Engineer: The target is YjcQ protein from Lachnospiraceae, and the sequence here may be only one domain of it. The binder is a minibinder of 76 residues.
Target sequence: MKRGIDMGTQLSKDADKLLCILYKKYLDKRKENVPKNDAKLCGGSNLIRDTLVPNWSLSDVDNTCWELSRAGMLKVNGSNNSIYLVWLSDSGIVYMENRFKNGVKEVTEFLTSFIP
Starting binder sequence: MSQLAYKLMLITMRHALRNAIKENLPDEETRQEIRRAQGVIRDSLREYGDTATPELKQAIKDLRAMIAKAKKAVGL

Backbone model:
Amino acid sequence: MKRGIDMGTQLSKDADKLLCILYKKYLDKRKENVPKNDAKLCGGSNLIRDTLVPNWSLSDVDNTCWELSRAGMLKVNGSNNSIYLVWLSDSGIVYMENRFKNGVKEVTEFLTSFIP
Amino acid sequence: MSQLAYKLMLITMRHALRNAIKENLPDEETRQEIRRAQGVIRDSLREYGDTATPELKQAIKDLRAMIAKAKKAVGL
């Protein structure tokens, strides 16, 4: 068992869920032939909250985006009070490609697995 | 940055300034947001200038209007 070696940063449940949601949006855009550099763009945290996780507070979205940035999954341009732009990092995409080899179908199944 | 990235960023900055006015955030925080917004407008115009898309031009126009309101609110 490899528990004695630090295998890197682990994500909270909220961070894991948000990353999966953002990755699904990325895959949807790519299916619609959006260029990769534009498909990585997630917008500001207000857009993410309002369109993807409207039941989350903006503070929770902000904190979760910063957590994902520290983990190398997102790039974030922001201040202490506002996140102006978020996008998936290349490392985040590779991580998610290795995790979800069947693409958007597998991500969707994961996101819906918490429904009773 | 692409024109889409600048547009999205400018839209978010407009919302941040509107919120700063609405919530009466400390004046110095609002001044910092104004300076950041002006800087991003300048950078986008430097990179694209007359080649900016109509969408980017509209985002710049809207943010400039919000900057003017924010300046009035903080005495700039």
What does the site look like?

Analyst: It mixes greasy and polar ground. On the target, L41, G43 and G44 sit in loops, D38 and the stretch from S45 to T51 lie in helices, and N77 and S82 to L85 lie in strands. Helix 1 of the binder does most of the work. Its L4, A5 and L8 rest against target L41, and L8 also reaches G43 and L85. Binder M9, T12 and M13 gather around target Y84, joined from helix 2 by E33 and R36. Near the binder's start, S2 hydrogen-bonds to target D38. The structures are computed, and so are the outcomes: each is a forecast shift in binding, not a laboratory result.

Engineer: The first round is A5S, on helix 1. What does it do?

Analyst: Predicted affinity falls sharply, so the starting design remains the current lead. A5 sits against target L41, while S5 makes only faint contact with L41, L85 and W87. Binder H15 gains contact with target N46, but S2 loses its hydrogen bond to D38. A likely reason is that serine's polar hydroxyl suits a greasy leucine less well than alanine's methyl.

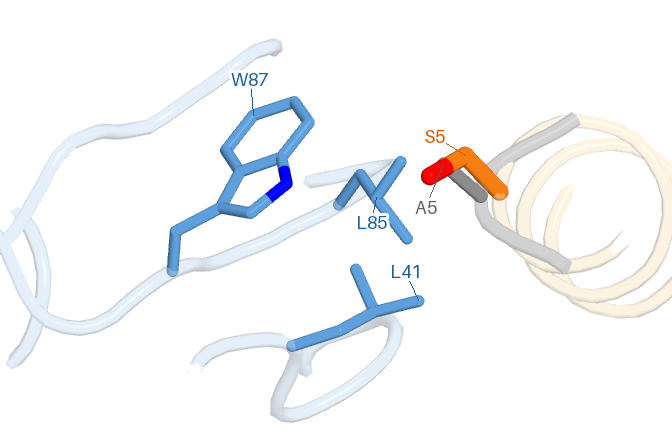
Close-up of A5S, with the old side chain in gray, the new one in orange and target residues L41, L85 and W87 in blue. Here and below, any dashes link polar atoms that lie close in one sampled model; the description keeps to bonds found in a majority of the models.

Engineer: Next is L4I, one turn earlier on the same helix.

Analyst: It ranks worse, and the current lead stands. L4 lies against target D38 and L41; I4 only grazes them. Binder L8 also loses G43, though M1 picks up W87. Both side chains are equally greasy, so the difference in shape may be what matters here.

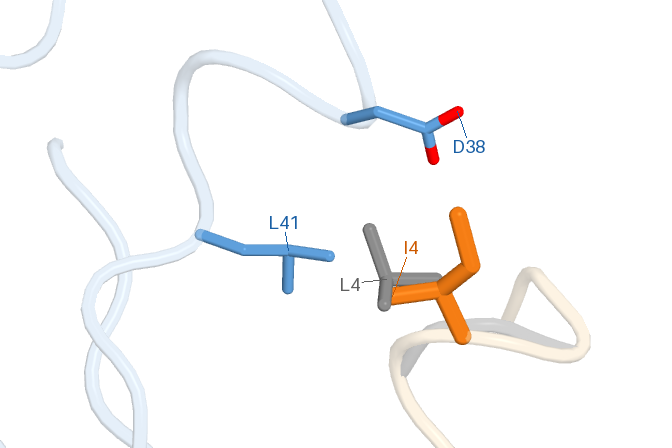
Close-up of L4I beside target residues D38 and L41.

Engineer: And L8I, in the middle of the leucine contacts?

Analyst: This replacement is predicted to diminish binding, and it is not kept. I8 touches the same target residues as L8 did: L41, G43 and L85. The contacts therefore don't explain the loss.

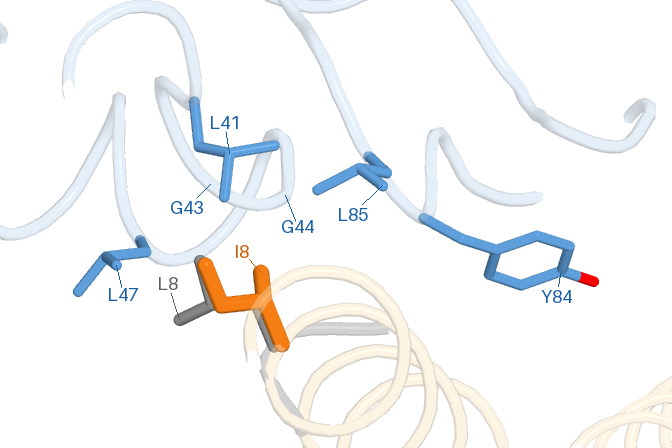
Close-up of L8I with target residues L41, G43, G44, L47, Y84 and L85.

Engineer: What about L8Q, which puts a polar amide at that position?

Analyst: A predicted loss again, so L8 stays. Q8 keeps target L41 but gives up G43 and L85, while binder M1 gains W87. Glutamine's polarity is probably a poor match for a pocket edged by leucines.

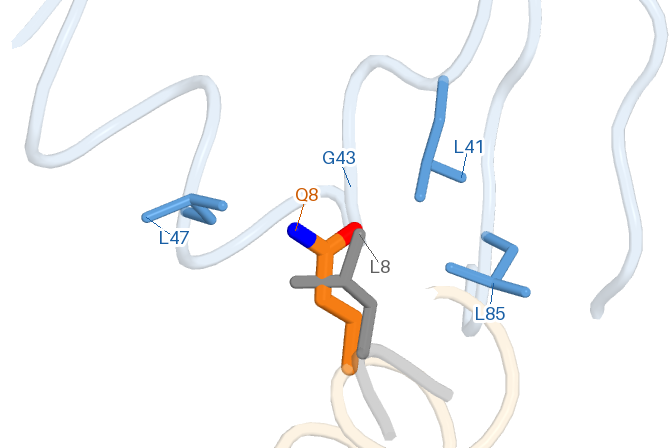
Close-up of L8Q with target residues L41, G43, L47 and L85.

Engineer: L8T is smaller than leucine and also carries a hydroxyl. How does it fare?

Analyst: It is predicted to destabilize the complex by a large margin, and the current lead is unchanged. T8 still meets target G43 and L85 but loses L41. Binder A5 lets go of L41 too, and S2 loses its bond to D38; M1's new contact with L85 does not make up for this. Threonine's shorter, more polar side chain plausibly leaves L41 poorly covered.

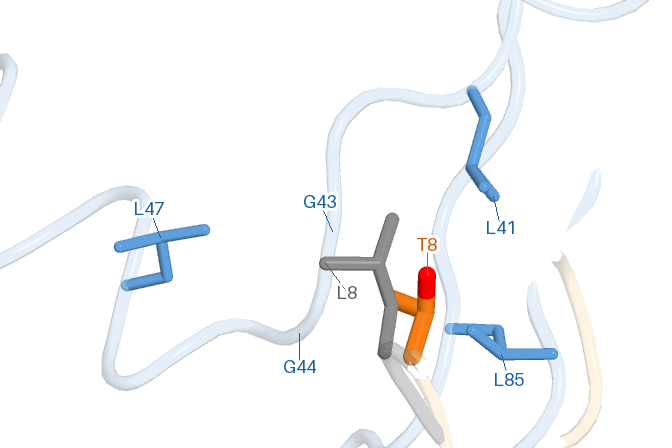
Close-up of L8T with target residues L41, G43, G44, L47 and L85.

Engineer: Now M1F, in the loop ahead of helix 1.

Analyst: It ranks far worse and is dropped. M1 has only a light touch on target L85, and the prediction cannot settle where F1 sits. With so little contact before and no reliable position after, the size of the drop goes unexplained.

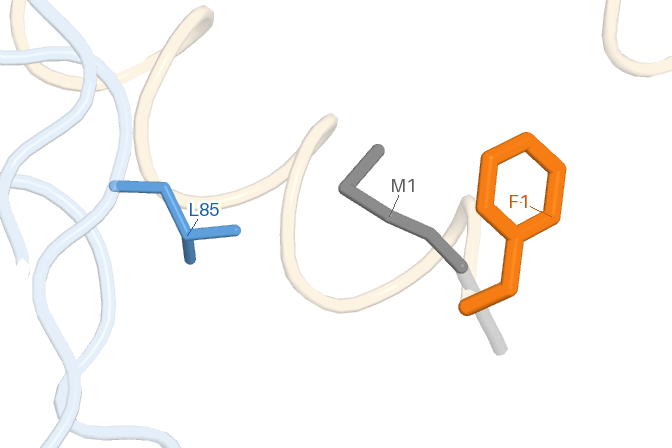
Close-up of M1F, the variant laid onto the earlier design's pose, with target residue L85.

Engineer: E29D moves to helix 2 and keeps the negative charge.

Analyst: Predicted affinity hardly changes, and E29 is retained. Both E29 and D29 just brush target N81. With the same charge and so little contact, a flat result is unsurprising.

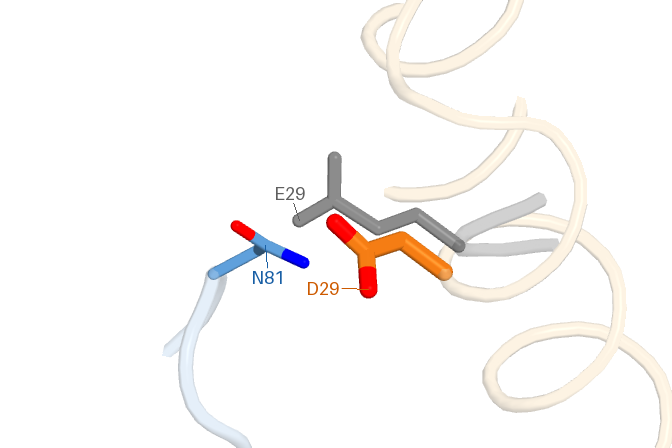
Close-up of E29D near target residue N81.

Engineer: T12D swaps a neutral side chain for an acidic one on helix 1.

Analyst: Binding is predicted to improve, and T12D becomes the current lead. T12 sits by target G44 and Y84 and hydrogen-bonds to the backbone of Y84. D12 turns to G44, N46 and L47 instead, with hydrogen bonds to the backbone of S45, N46 and L47 and another to N46. Binder I11 and H15 gain L47, and H15 also bonds to D50. The cost is S2's bond to D38, A5's contact with L41 and L8's with G43. The acidic group may suit this polar stretch, though the neighbors' shifts blur the credit.

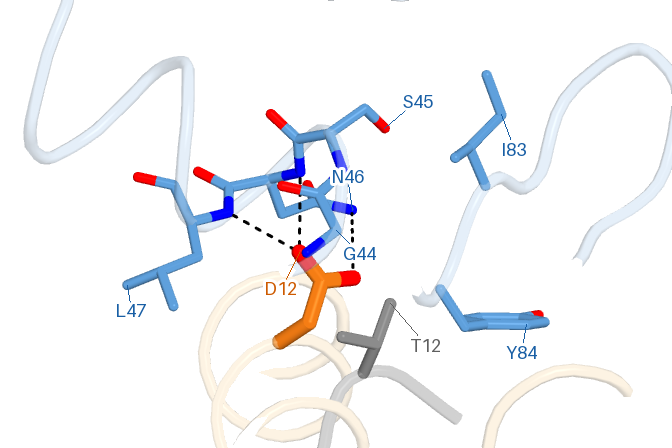
Close-up of T12D with target residues G44, S45, N46, L47, I83 and Y84.

Engineer: On that design, R18Y. What is R18 doing there?

Analyst: Predicted affinity drops steeply with this replacement, so R18 is kept. On helix 1, R18 forms a salt bridge with target D50; Y18 has no steady contact with the target. Binder N19 also loses its bond to D50, and H15 loses L47. Regained contacts from A5 to L41 and L8 to G43, plus a new bond from E33 to S82, do not compensate. Tyrosine has no positive charge to pair with the aspartate, which probably accounts for much of the loss.

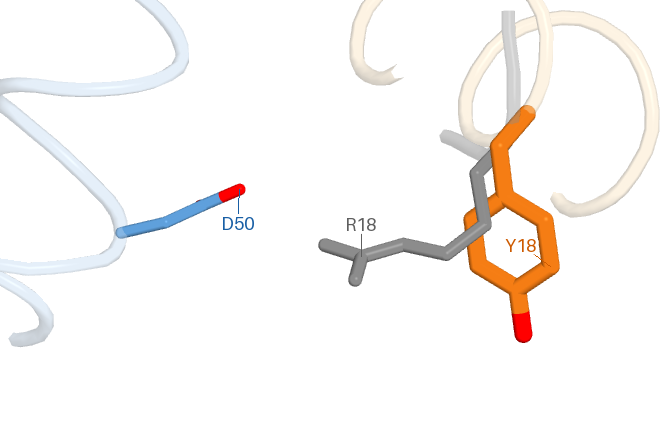
Close-up of R18Y with target residue D50.

Engineer: M13R brings a positive charge close to target Y84.

Analyst: It ranks better, so the current lead now carries both T12D and M13R. R13 stays against Y84 just as M13 did, and binder V40 on helix 2 joins it there. Yet D12 loses its bond to N46, and R36 loses its bonds to S82 and Y84. Arginine's long chain can still lie along an aromatic ring, but the contacts don't show why it is preferred.

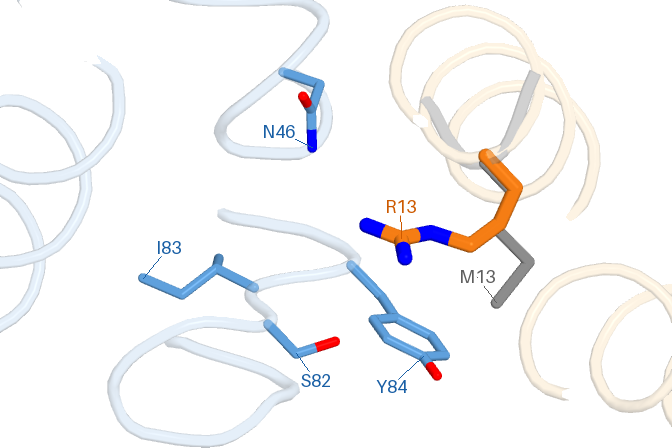
Close-up of M13R with target residues N46, S82, I83 and Y84.

Engineer: R18S returns to the arginine, this time with a small neutral side chain.

Analyst: A large predicted loss, and the arginine stays. R18 bridges to target D50, whereas S18 has no dependable position in the prediction. Its new contacts can't be read, but serine, like tyrosine, lacks the charge needed for that bridge.

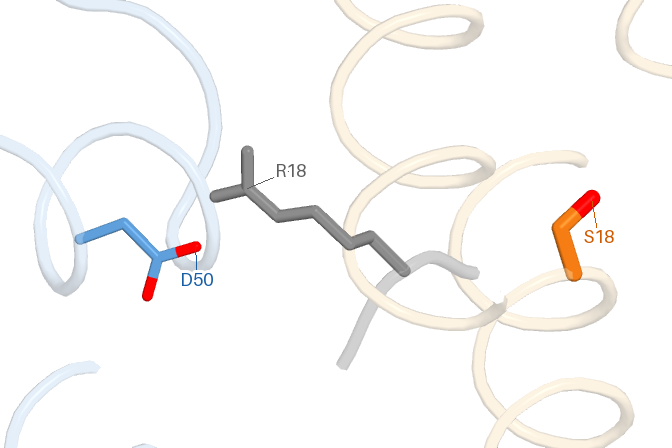
Close-up of R18S, the variant laid onto the earlier design's pose, with target residue D50.

Engineer: D12Q removes the charge at 12 but keeps a polar side chain.

Analyst: The complex is predicted to be far less stable, and D12 remains. Oddly, Q12 keeps D12's contacts with target G44 and N46 and its bonds to the backbone of S45, N46 and L47, then adds Y84 and the backbone of I83. The losses lie nearby: binder R13 and R36 leave Y84, and N19 drops its bond to D50. Those may explain the fall, since Q12's own contacts do not.

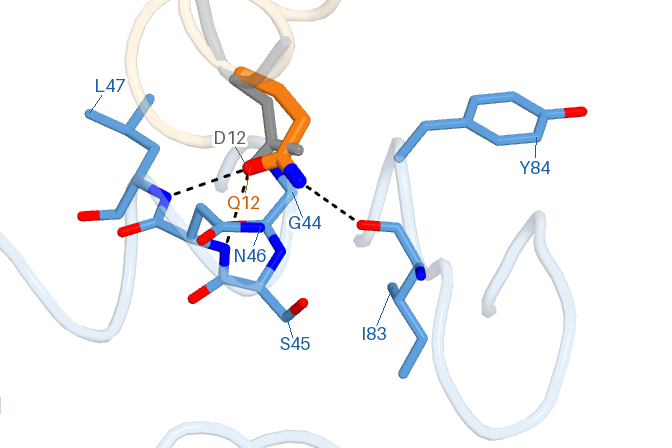
Close-up of D12Q with target residues G44, S45, N46, L47, I83 and Y84.

Engineer: L4A trims the leucine at 4 to a methyl.

Analyst: It ranks about level, so it isn't carried forward. A4 only skims target D38 and L41, which L4 covers more fully. Binder L8 gains G43 and A16 gains N46, and these may offset what the smaller side chain gives up.

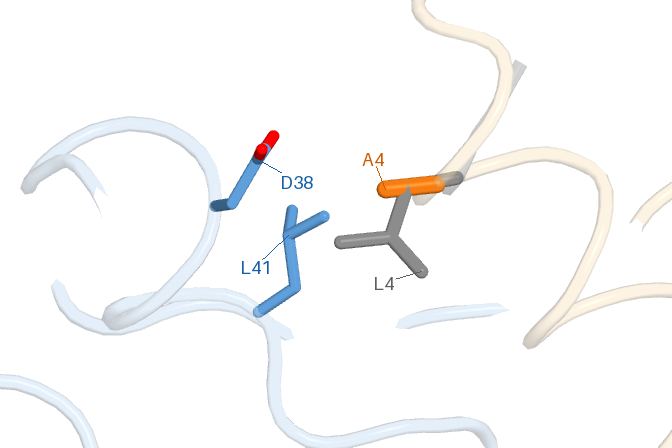
Close-up of L4A with target residues D38 and L41.

Engineer: D27K reverses a charge on helix 2.

Analyst: No real change is predicted, and D27 stays. Neither D27 nor K27 has a steady contact with the target, which fits the flat result.

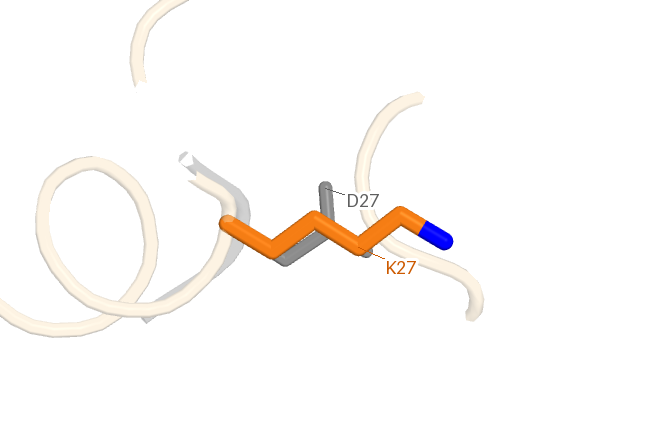
Close-up of D27K, with no target residue near enough to be drawn.

Engineer: D12G strips position 12 of its side chain altogether.

Analyst: Predicted binding is about even, and the current lead holds. G12 has only slight contact with target Y84, and the whole pose shifts. Binder I11 and H15 lose L47, and H15 loses its bond to D50, but S2 bonds to D38 again, A5 regains L41 and L8 regains G43. Those gains may balance the losses. It also means D12's hydrogen bonds are not strictly required.

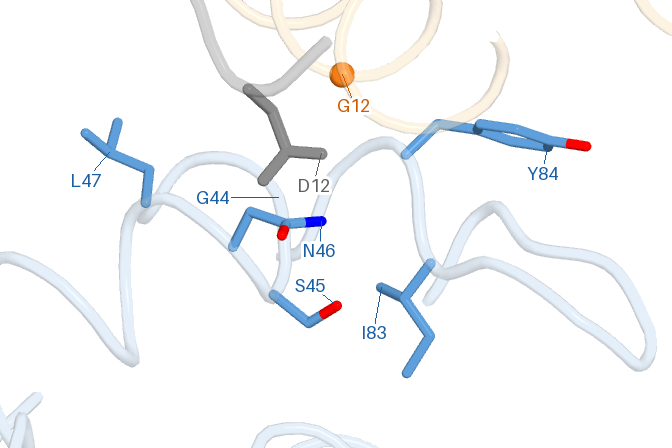
Close-up of D12G with target residues G44, S45, N46, L47, I83 and Y84.

Engineer: M9F puts an aromatic ring on helix 1, facing the strands.

Analyst: It ranks worse, and M9 is kept. M9 touches target Y84 and L85; F9 holds only Y84. Binder R13, R36 and V40 all come away from Y84, while L8 gains G43 and D12 a bond to N46. The bulkier ring may crowd its neighbors around that tyrosine.

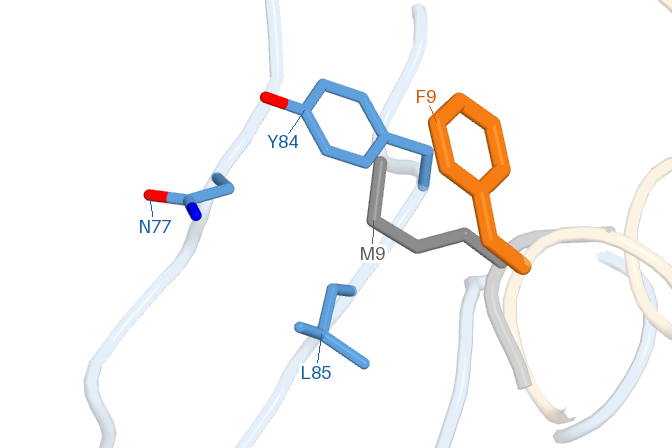
Close-up of M9F with target residues N77, Y84 and L85.

Engineer: Which design comes out best overall?

Analyst: The one carrying T12D and M13R, which is predicted to bind far better than the start.
Final binder sequence: MSQLAYKLMLIDRRHALRNAIKENLPDEETRQEIRRAQGVIRDSLREYGDTATPELKQAIKDLRAMIAKAKKAVGL

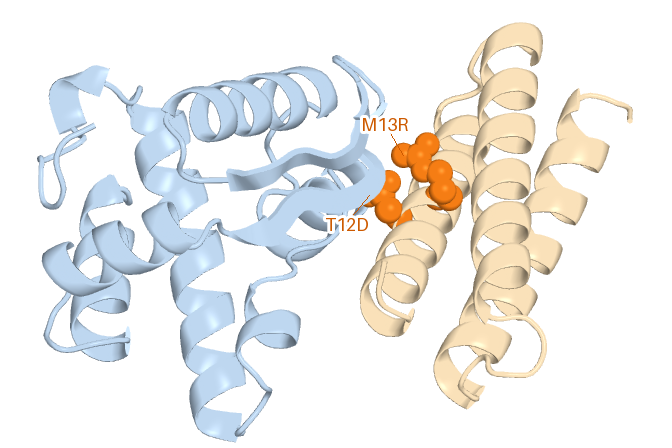
The whole final complex, with the target in pale blue, the binder in pale orange and the side chains that differ from the start as orange spheres.

Engineer: So what does this target want from a binder?

Analyst: The predictions favor a greasy patch beside a charged one. Against target L41 and L85, they favor leucine at binder position 8, where isoleucine, glutamine and threonine all rank worse, and alanine rather than serine at 5. Position 4 is less clear: isoleucine hurts in the starting design, yet alanine is neutral in the later one. Near Y84, methionine is preferred to phenylalanine at 9, and arginine to methionine at 13, for reasons the contacts leave open.

Facing target D50, a positive side chain at 18 looks most important, since both neutral replacements cost a great deal. At 12, aspartate improves on threonine and glutamine is poor, but glycine's even showing makes the acid helpful rather than proven essential. Methionine is also favored over phenylalanine at 1, without a clear reason. Positions 27 and 29 tolerate the changes tried. What the predictions advise against is polar side chains facing the leucines, losing the charge opposite D50, and extra bulk at 9.